# Shaping a minibinder's interface with a DUF1122 protein

The target is a DUF1122 domain-containing protein from an Actinomycetes bacterium: MRFLERRPGRAAGEARVVIADDRGAPVAHGLWFSGRPGRGLRPWADLVVTDHAVIADVVSELGPGGSIMVAYGGDETERALRRRVPPPATPLGLVLLEAGCRWFKDWYYPEGGREGGTKLQGTIPLDASRRVRAEAALAEEIDRFLEASPRPEDRGRARAALEILGRAGQRR

The starting binder has 76 residues and three helices: SLEDEIVELKDMLASLDLDDKKEVKKLMKKYDKFMKKVKKMEKNADENEDDASALKEFGSDIDFLAFAMKMVLEEL

Folding the sequences together gives this model.
Amino acid sequence: MRFLERRPGRAAGEARVVIADDRGAPVAHGLWFSGRPGRGLRPWADLVVTDHAVIADVVSELGPGGSIMVAYGGDETERALRRRVPPPATPLGLVLLEAGCRWFKDWYYPEGGREGGTKLQGTIPLDASRRVRAEAALAEEIDRFLEASPRPEDRGRARAALEILGRAGQRR
Amino acid sequence: SLEDEIVELKDMLASLDLDDKKEVKKLMKKYDKFMKKVKKMEKNADENEDDASALKEFGSDIDFLAFAMKMVLEEL
Repeated sequence: MRFLERRPGRAAGEARVVIADDRGAPVAHGLWFSGRPGRGLRPWADLVVTDHAVIADVVSELGPGGSIMVAYGGDETERALRRRVPPPATPLGLVLLEAGCRWFKDWYYPEGGREGGTKLQGTIPLDASRRVRAEAALAEEIDRFLEASPRPEDRGRARAALEILGRAGQRR
Repeated sequence: SLEDEIVELKDMLASLDLDDKKEVKKLMKKYDKFMKKVKKMEKNADENEDDASALKEFGSDIDFLAFAMKMVLEEL
């Protein structure tokens, strides 16, 4: 991935970005908040992403403690979230999990609410200790979901998420 | 304006020293004030087109600030 554009935003440390894949095609755009070196929050990006394959590169660029918010809507990710599927077991959430996110937040804005739509946030663990705790918590949530969920397609993604978290027999 | 308050909060977050209790308290107070204003606007949105429009325009920024404040609180 590379930045086709990185222009100052409205606030300090904020940039408006256009992101391209390795072939130079624009695949994401939005805001990138870097903060100041050695101060402030860890980096985050608030993006509309048209090719989810770029998400792994974005997460790598953000680094430990960083966060990505990705717009969703009118798709299976939205339908799964409304069915109370754990975020990492949704189509978009699984991509975020595979990229390294271990903490998730669904920012849902029903019609007549705030502008900006609906977004799924992933956060990268700051260190190994936080990663271990976050992975254990996610695995427990997904296990509880599997005990209750009737839908085969939701179960399939939930098991894929557990495999990423190292729960599927490989932990022995 | 709502935009000006958002920019001010983002500027404070960009330079925040998490170890400076005065700076953190100042940010928290300003954020609480901001969110009270947002909540009033949400209650009035059905009857106030300006409030509804502003909430739509700045929704992503308001979400970012809510997320950022959660991250600040978790680091404390």

The target's strands display the aromatic residues Phe33, Trp44, Trp103, Trp107 and Tyr109, while its loops carry Arg10, Arg36, Arg39 and Arg114. The binder's third helix lies across the aromatic surface. Its first helix and the following loop run from target Arg10 to Leu41, and its second helix reaches target Arg114.

All structures and binding outcomes here are computed predictions, not laboratory observations.

## The third helix and the aromatic surface

Problem: Can I order Asp63→Asn with Phe64→Val without worrying about losing binding?

Solution: Yes, binding is predicted to improve, and this candidate becomes the current lead. Binder position 63 trades its salt bridge to target Arg114 for a hydrogen bond, staying against Tyr109 but leaving Trp107. Binder Val64 still meets target Phe33 and Trp44 and adds Asp46. A smaller side chain may fit better against those rings, although neither change is tested alone.

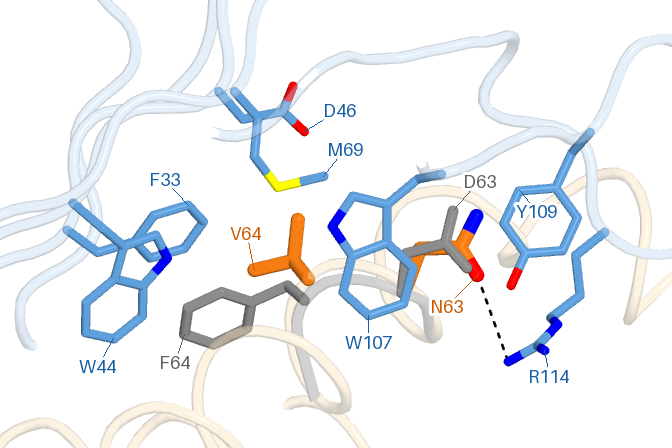
Asp63→Asn and Phe64→Val, with old side chains in gray, new ones in orange, and target residues including Phe33, Trp44, Tyr109 and Arg114 in blue. Throughout, dashed lines are the polar contacts of just the one model drawn; the discussion ignores those that don't recur across predictions.

Problem: For the Ala68→Gln variant, which way does binding move?

Solution: Downward: modelled binding deteriorates, so the change is dropped. Both side chains rest on target Trp44, but binder Ala14 and Asp17 lose their contacts with target Arg36. The longer, polar glutamine may disturb how the binder sits.

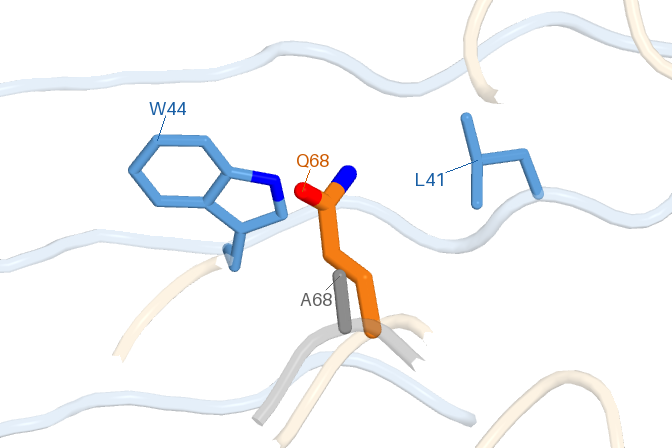
Ala68→Gln beside target Leu41 and Trp44.

Problem: If you tried Glu42→Lys with Ala68→Phe, what would you anticipate?

Solution: A predicted decline, and the current lead stays. Binder Lys42 gives up the salt bridge to target Arg114. Binder Phe68 reaches target Leu41 as well as Trp44, but the binder shifts, and its Leu18 leaves target Arg39 and Leu41. The reversed charge, the added bulk or both could be responsible.

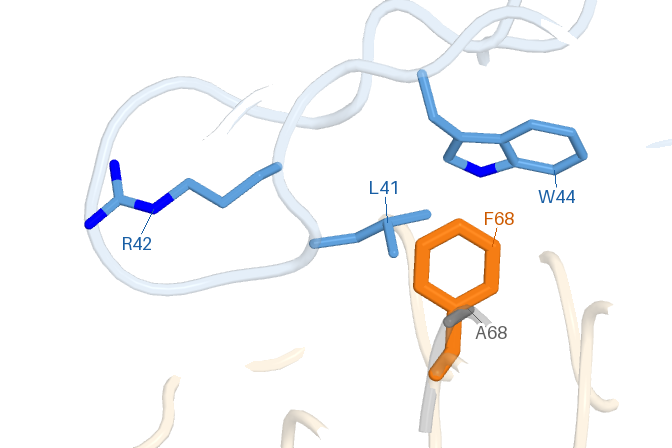
Ala68→Phe beside target Leu41, Arg42 and Trp44.

Problem: Does binding survive Met71→Leu intact?

Solution: Yes, and it is predicted to improve, so the change is kept. Methionine lies against target Leu41 and Trp44, whereas leucine only grazes Leu41, Ser67 and Gln121, which hardly explains a gain. Backbone hydrogen bonding to target Arg36 also moves from binder Ala14 to Ser15 and Leu16, perhaps reflecting a better-seated loop.

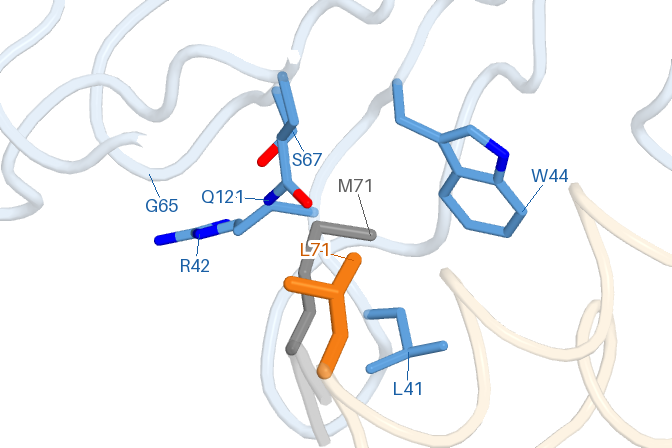
Met71→Leu among target Leu41, Trp44, Ser67 and Gln121.

Problem: Can I order Asp32→Lys with Glu74→Met without sacrificing binding?

Solution: Yes, binding is expected to improve, and both changes carry forward. Binder position 32 has no stable target contact in either form. Binder Glu74 only brushes target Trp103, while methionine settles against that ring and target Thr123. A nonpolar side chain plausibly suits this patch, though the pairing leaves the credit uncertain.

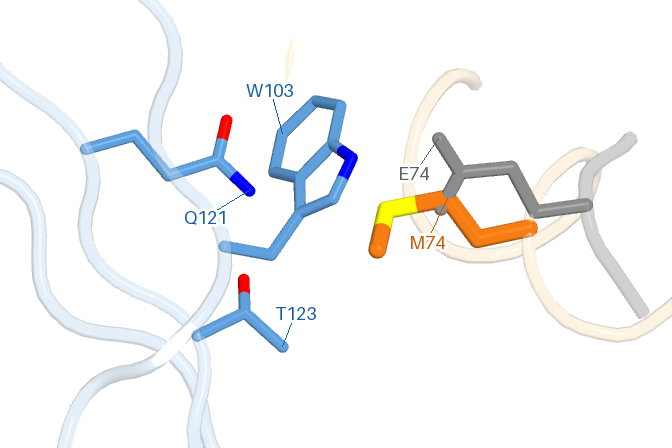
Glu74→Met beside target Trp103, Gln121 and Thr123.

## The helices and the charged rim

Problem: For Ala14→Val with Glu42→Tyr, what is the direction of any change in binding?

Solution: No clear change is predicted, and the current lead stays. Binder Val14 keeps target Phe33 but loses Ala12. Binder Tyr42 leans on target Arg114 in place of the salt bridge. Aromatic rings can pair favorably with arginine, which may compensate.

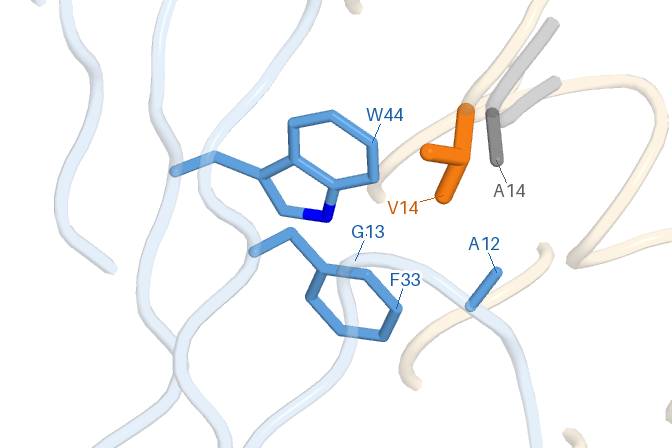
Ala14→Val near target Ala12, Phe33 and Trp44.

Problem: What outcome would you anticipate from Val7→Ser with Lys10→Ile?

Solution: A large predicted decline, so neither is kept. Binder position 7 only skims the target either way. Binder Ile10 touches target Arg10, Ala11 and Glu14 but cannot reproduce lysine's salt bridge to that glutamate, a likely source of the loss.

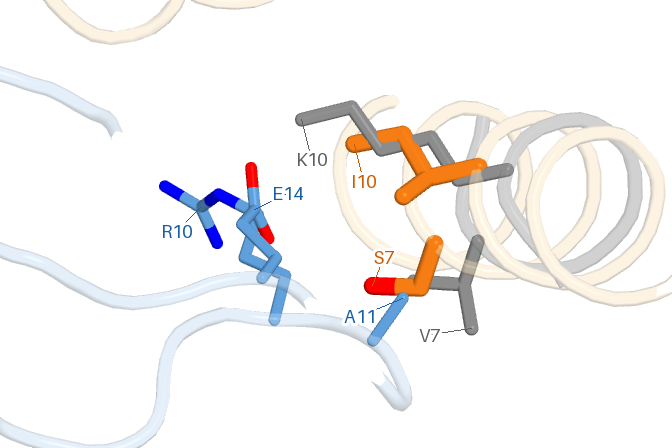
Val7→Ser and Lys10→Ile beside target Arg10, Ala11 and Glu14.

Problem: Does binding survive Asp11→Asn with Lys70→Asp?

Solution: Yes, and computed binding improves, making this the current lead. Binder Asn11 retains the hydrogen bond to the backbone of target Ala12 and adds contact with Ala11. Binder Asp70 leaves target Trp103, keeps Trp107 and forms a salt bridge with Lys105. Turning neighboring positive charges into an opposite pair probably contributes.

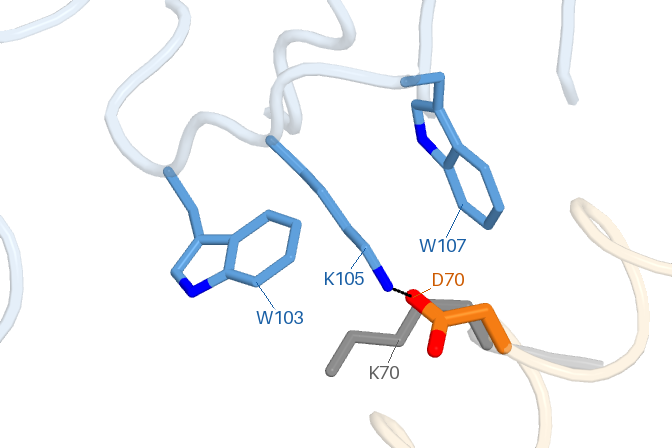
Lys70→Asp beside target Trp103, Lys105 and Trp107.

Problem: Can I order Ala52→Gly with Phe58→Tyr without losing binding?

Solution: Yes, binding is predicted to hold about steady, though the candidate is not adopted. Binder position 52 still just grazes target Gly113, and either ring at binder position 58 rests on target Arg10. The added hydroxyl finds no evident partner.

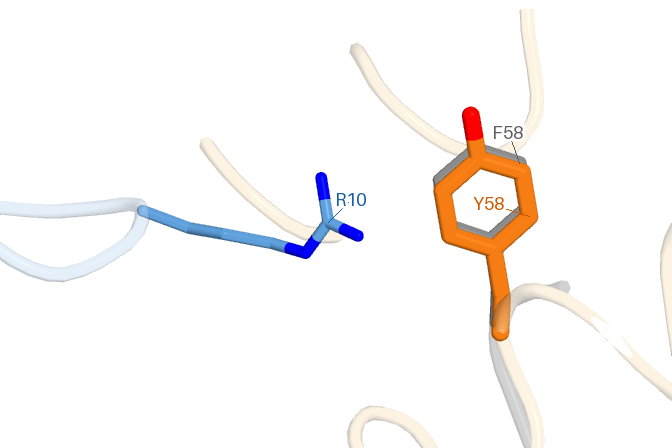
Phe58→Tyr against target Arg10.

## The binder's loop and the surrounding helices

Problem: For Leu16→His with Glu42→Ser, which way does binding go?

Solution: Sharply downward in the prediction, so the current lead stands. Binder position 16 loses its backbone hydrogen bond to target Arg36, and binder Leu18 loses its own to target Arg39. Binder Ser42 also abandons target Arg114. Side chains can influence backbone shape, so an unsettled loop may compound the missing salt bridge.

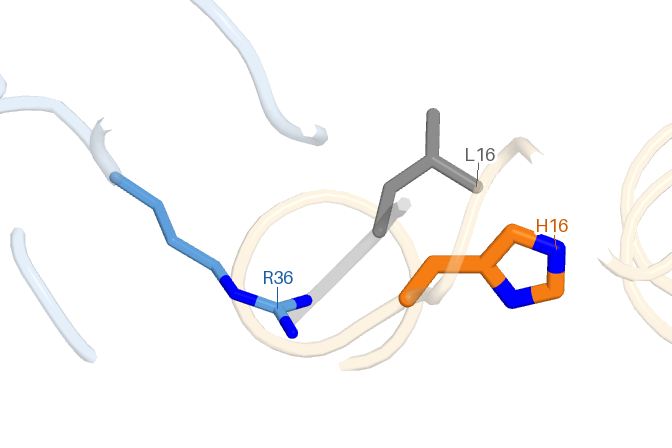
Leu16→His near target Arg36.

Problem: If you tried Lys10→Leu with Leu18→Trp, what would you expect?

Solution: A steep decline in modelled binding, and both are discarded. Binder Leu10 touches target Ala11 and Phe33, but the salt bridge to target Glu14 disappears again. Binder Trp18 contacts target Gly40 and Leu41 instead of Arg39. The new nonpolar contacts apparently cannot replace what is lost.

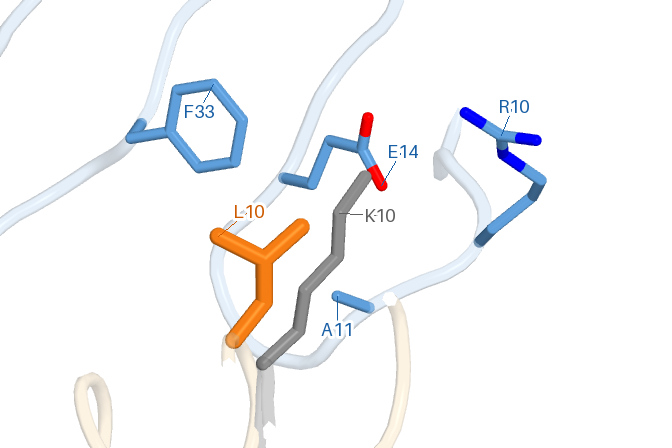
Lys10→Leu among target Arg10, Ala11, Glu14 and Phe33.

Problem: Does binding come through Glu3→Arg with Asp61→Asn intact?

Solution: No, it is predicted to weaken, and the current lead stays. Both original acids form salt bridges with target Arg10, which their replacements scarcely reach. Binder Asn61 does remove a negative charge near target Glu14, but that relief seems too small to compensate.

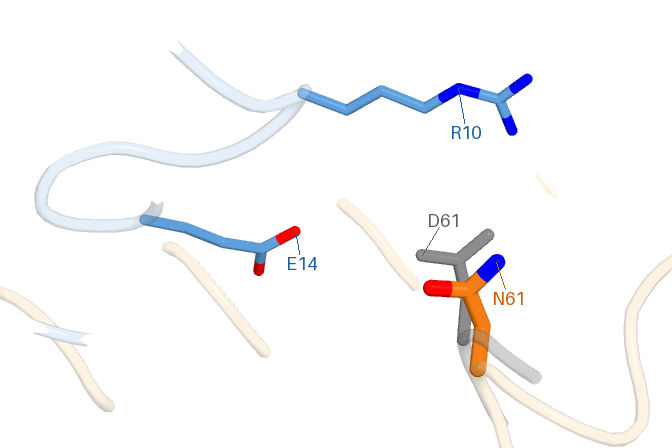
Asp61→Asn near target Arg10 and Glu14.

Problem: Can I order Leu18→Phe with Leu71→His without risking binding?

Solution: No, predicted binding drops steeply, so neither carries forward. Binder Phe18 meets target Gly40 and loses the backbone hydrogen bond to Arg39, as tryptophan does. Binder Leu71 sits against target Trp44 and Ser67 in the current lead, whereas the more polar histidine contacts target Leu41 and Arg42. Either displacement could be costly.

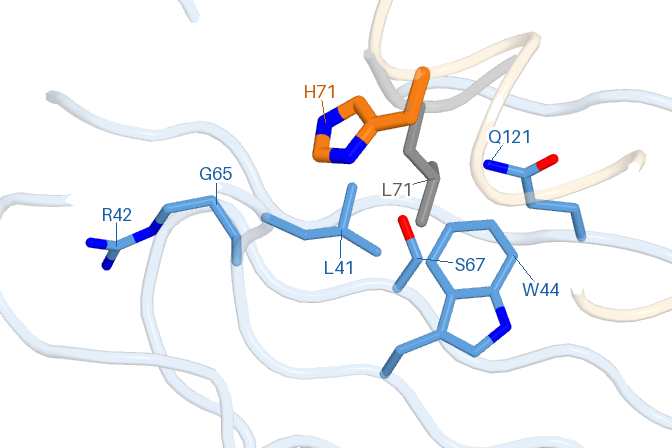
Leu71→His among target Leu41, Arg42, Trp44 and Ser67.

Problem: For Ser60→Arg with Val64→Phe, in which direction does binding move, if any?

Solution: Downward: computed binding deteriorates greatly, and the candidate is set aside. Binder Arg60 gains a backbone hydrogen bond with target Glu115 but brings positive charge close to Lys119. Binder Phe64 extends beyond target Trp44 to Leu31, Phe33 and Asp46. Repulsion, crowding or both may outweigh the broader contact.

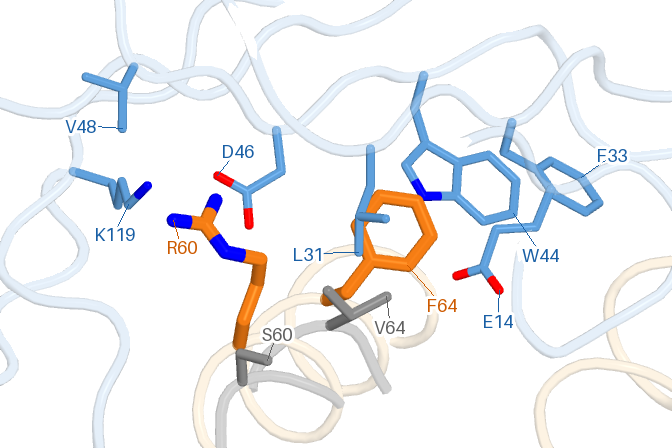
Ser60→Arg and Val64→Phe with target Leu31, Phe33, Trp44, Asp46 and Lys119.

Problem: What would you anticipate from Leu16→Trp with Asp61→Gln?

Solution: A large predicted decline, leaving the current lead in place. Binder Trp16 rests on target Gly40, while backbone hydrogen bonds to target Arg36 and Arg39 are lost. Binder Gln61 forfeits the salt bridge to target Arg10. Both losses echo earlier candidates, but their shares cannot be separated.

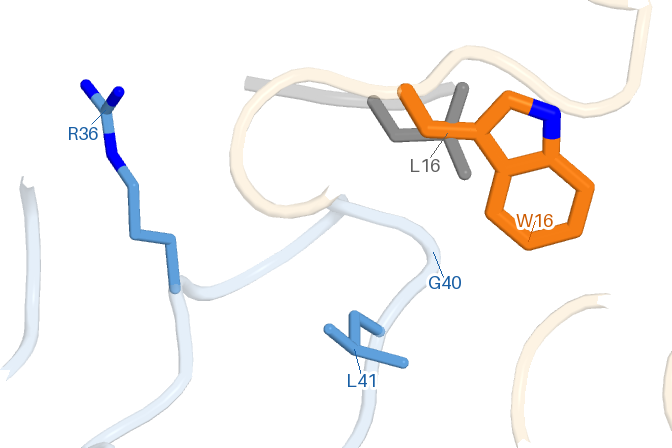
Leu16→Trp near target Arg36, Gly40 and Leu41.

## The whole interface

The best design carries Asp11→Asn, Asp32→Lys, Asp63→Asn, Phe64→Val, Lys70→Asp, Met71→Leu and Glu74→Met. It is predicted to bind far better than the starting binder, with a confidently modelled interface.

Its sequence is: SLEDEIVELKNMLASLDLDDKKEVKKLMKKYKKFMKKVKKMEKNADENEDDASALKEFGSDINVLAFAMDLVLMEL

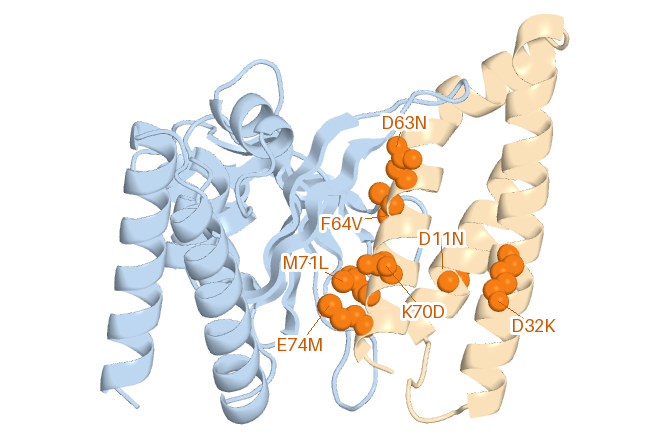
The final complex, with the target in pale blue, the binder in pale orange and side chains that differ from the start as orange spheres.

Along the binder's third helix, the predictions favor moderately sized nonpolar side chains: Val64 and Leu71 on target Trp44, and Met74 on target Trp103. Binder Phe67, never varied, covers target Met69 and Trp107, and binder position 68 fares best as alanine. Only positions 68 and 71 are tested alone, so the other preferences are inferences from paired changes.

Around the rim, the predictions favor complementary charges: binder Lys10 with target Glu14, binder Glu3 and Asp61 with target Arg10, and binder Asp70 with target Lys105. Target Arg114 is held by binder Asn63 and Glu42, with tyrosine apparently tolerated at 42.

In the binder's loop, they favor Leu16 and Leu18, whose backbones hydrogen-bond to target Arg36 and Arg39. They argue against rings at those loop positions, bulk at binder positions 64 and 68, and giving up the salt bridges to target Arg10 and Glu14.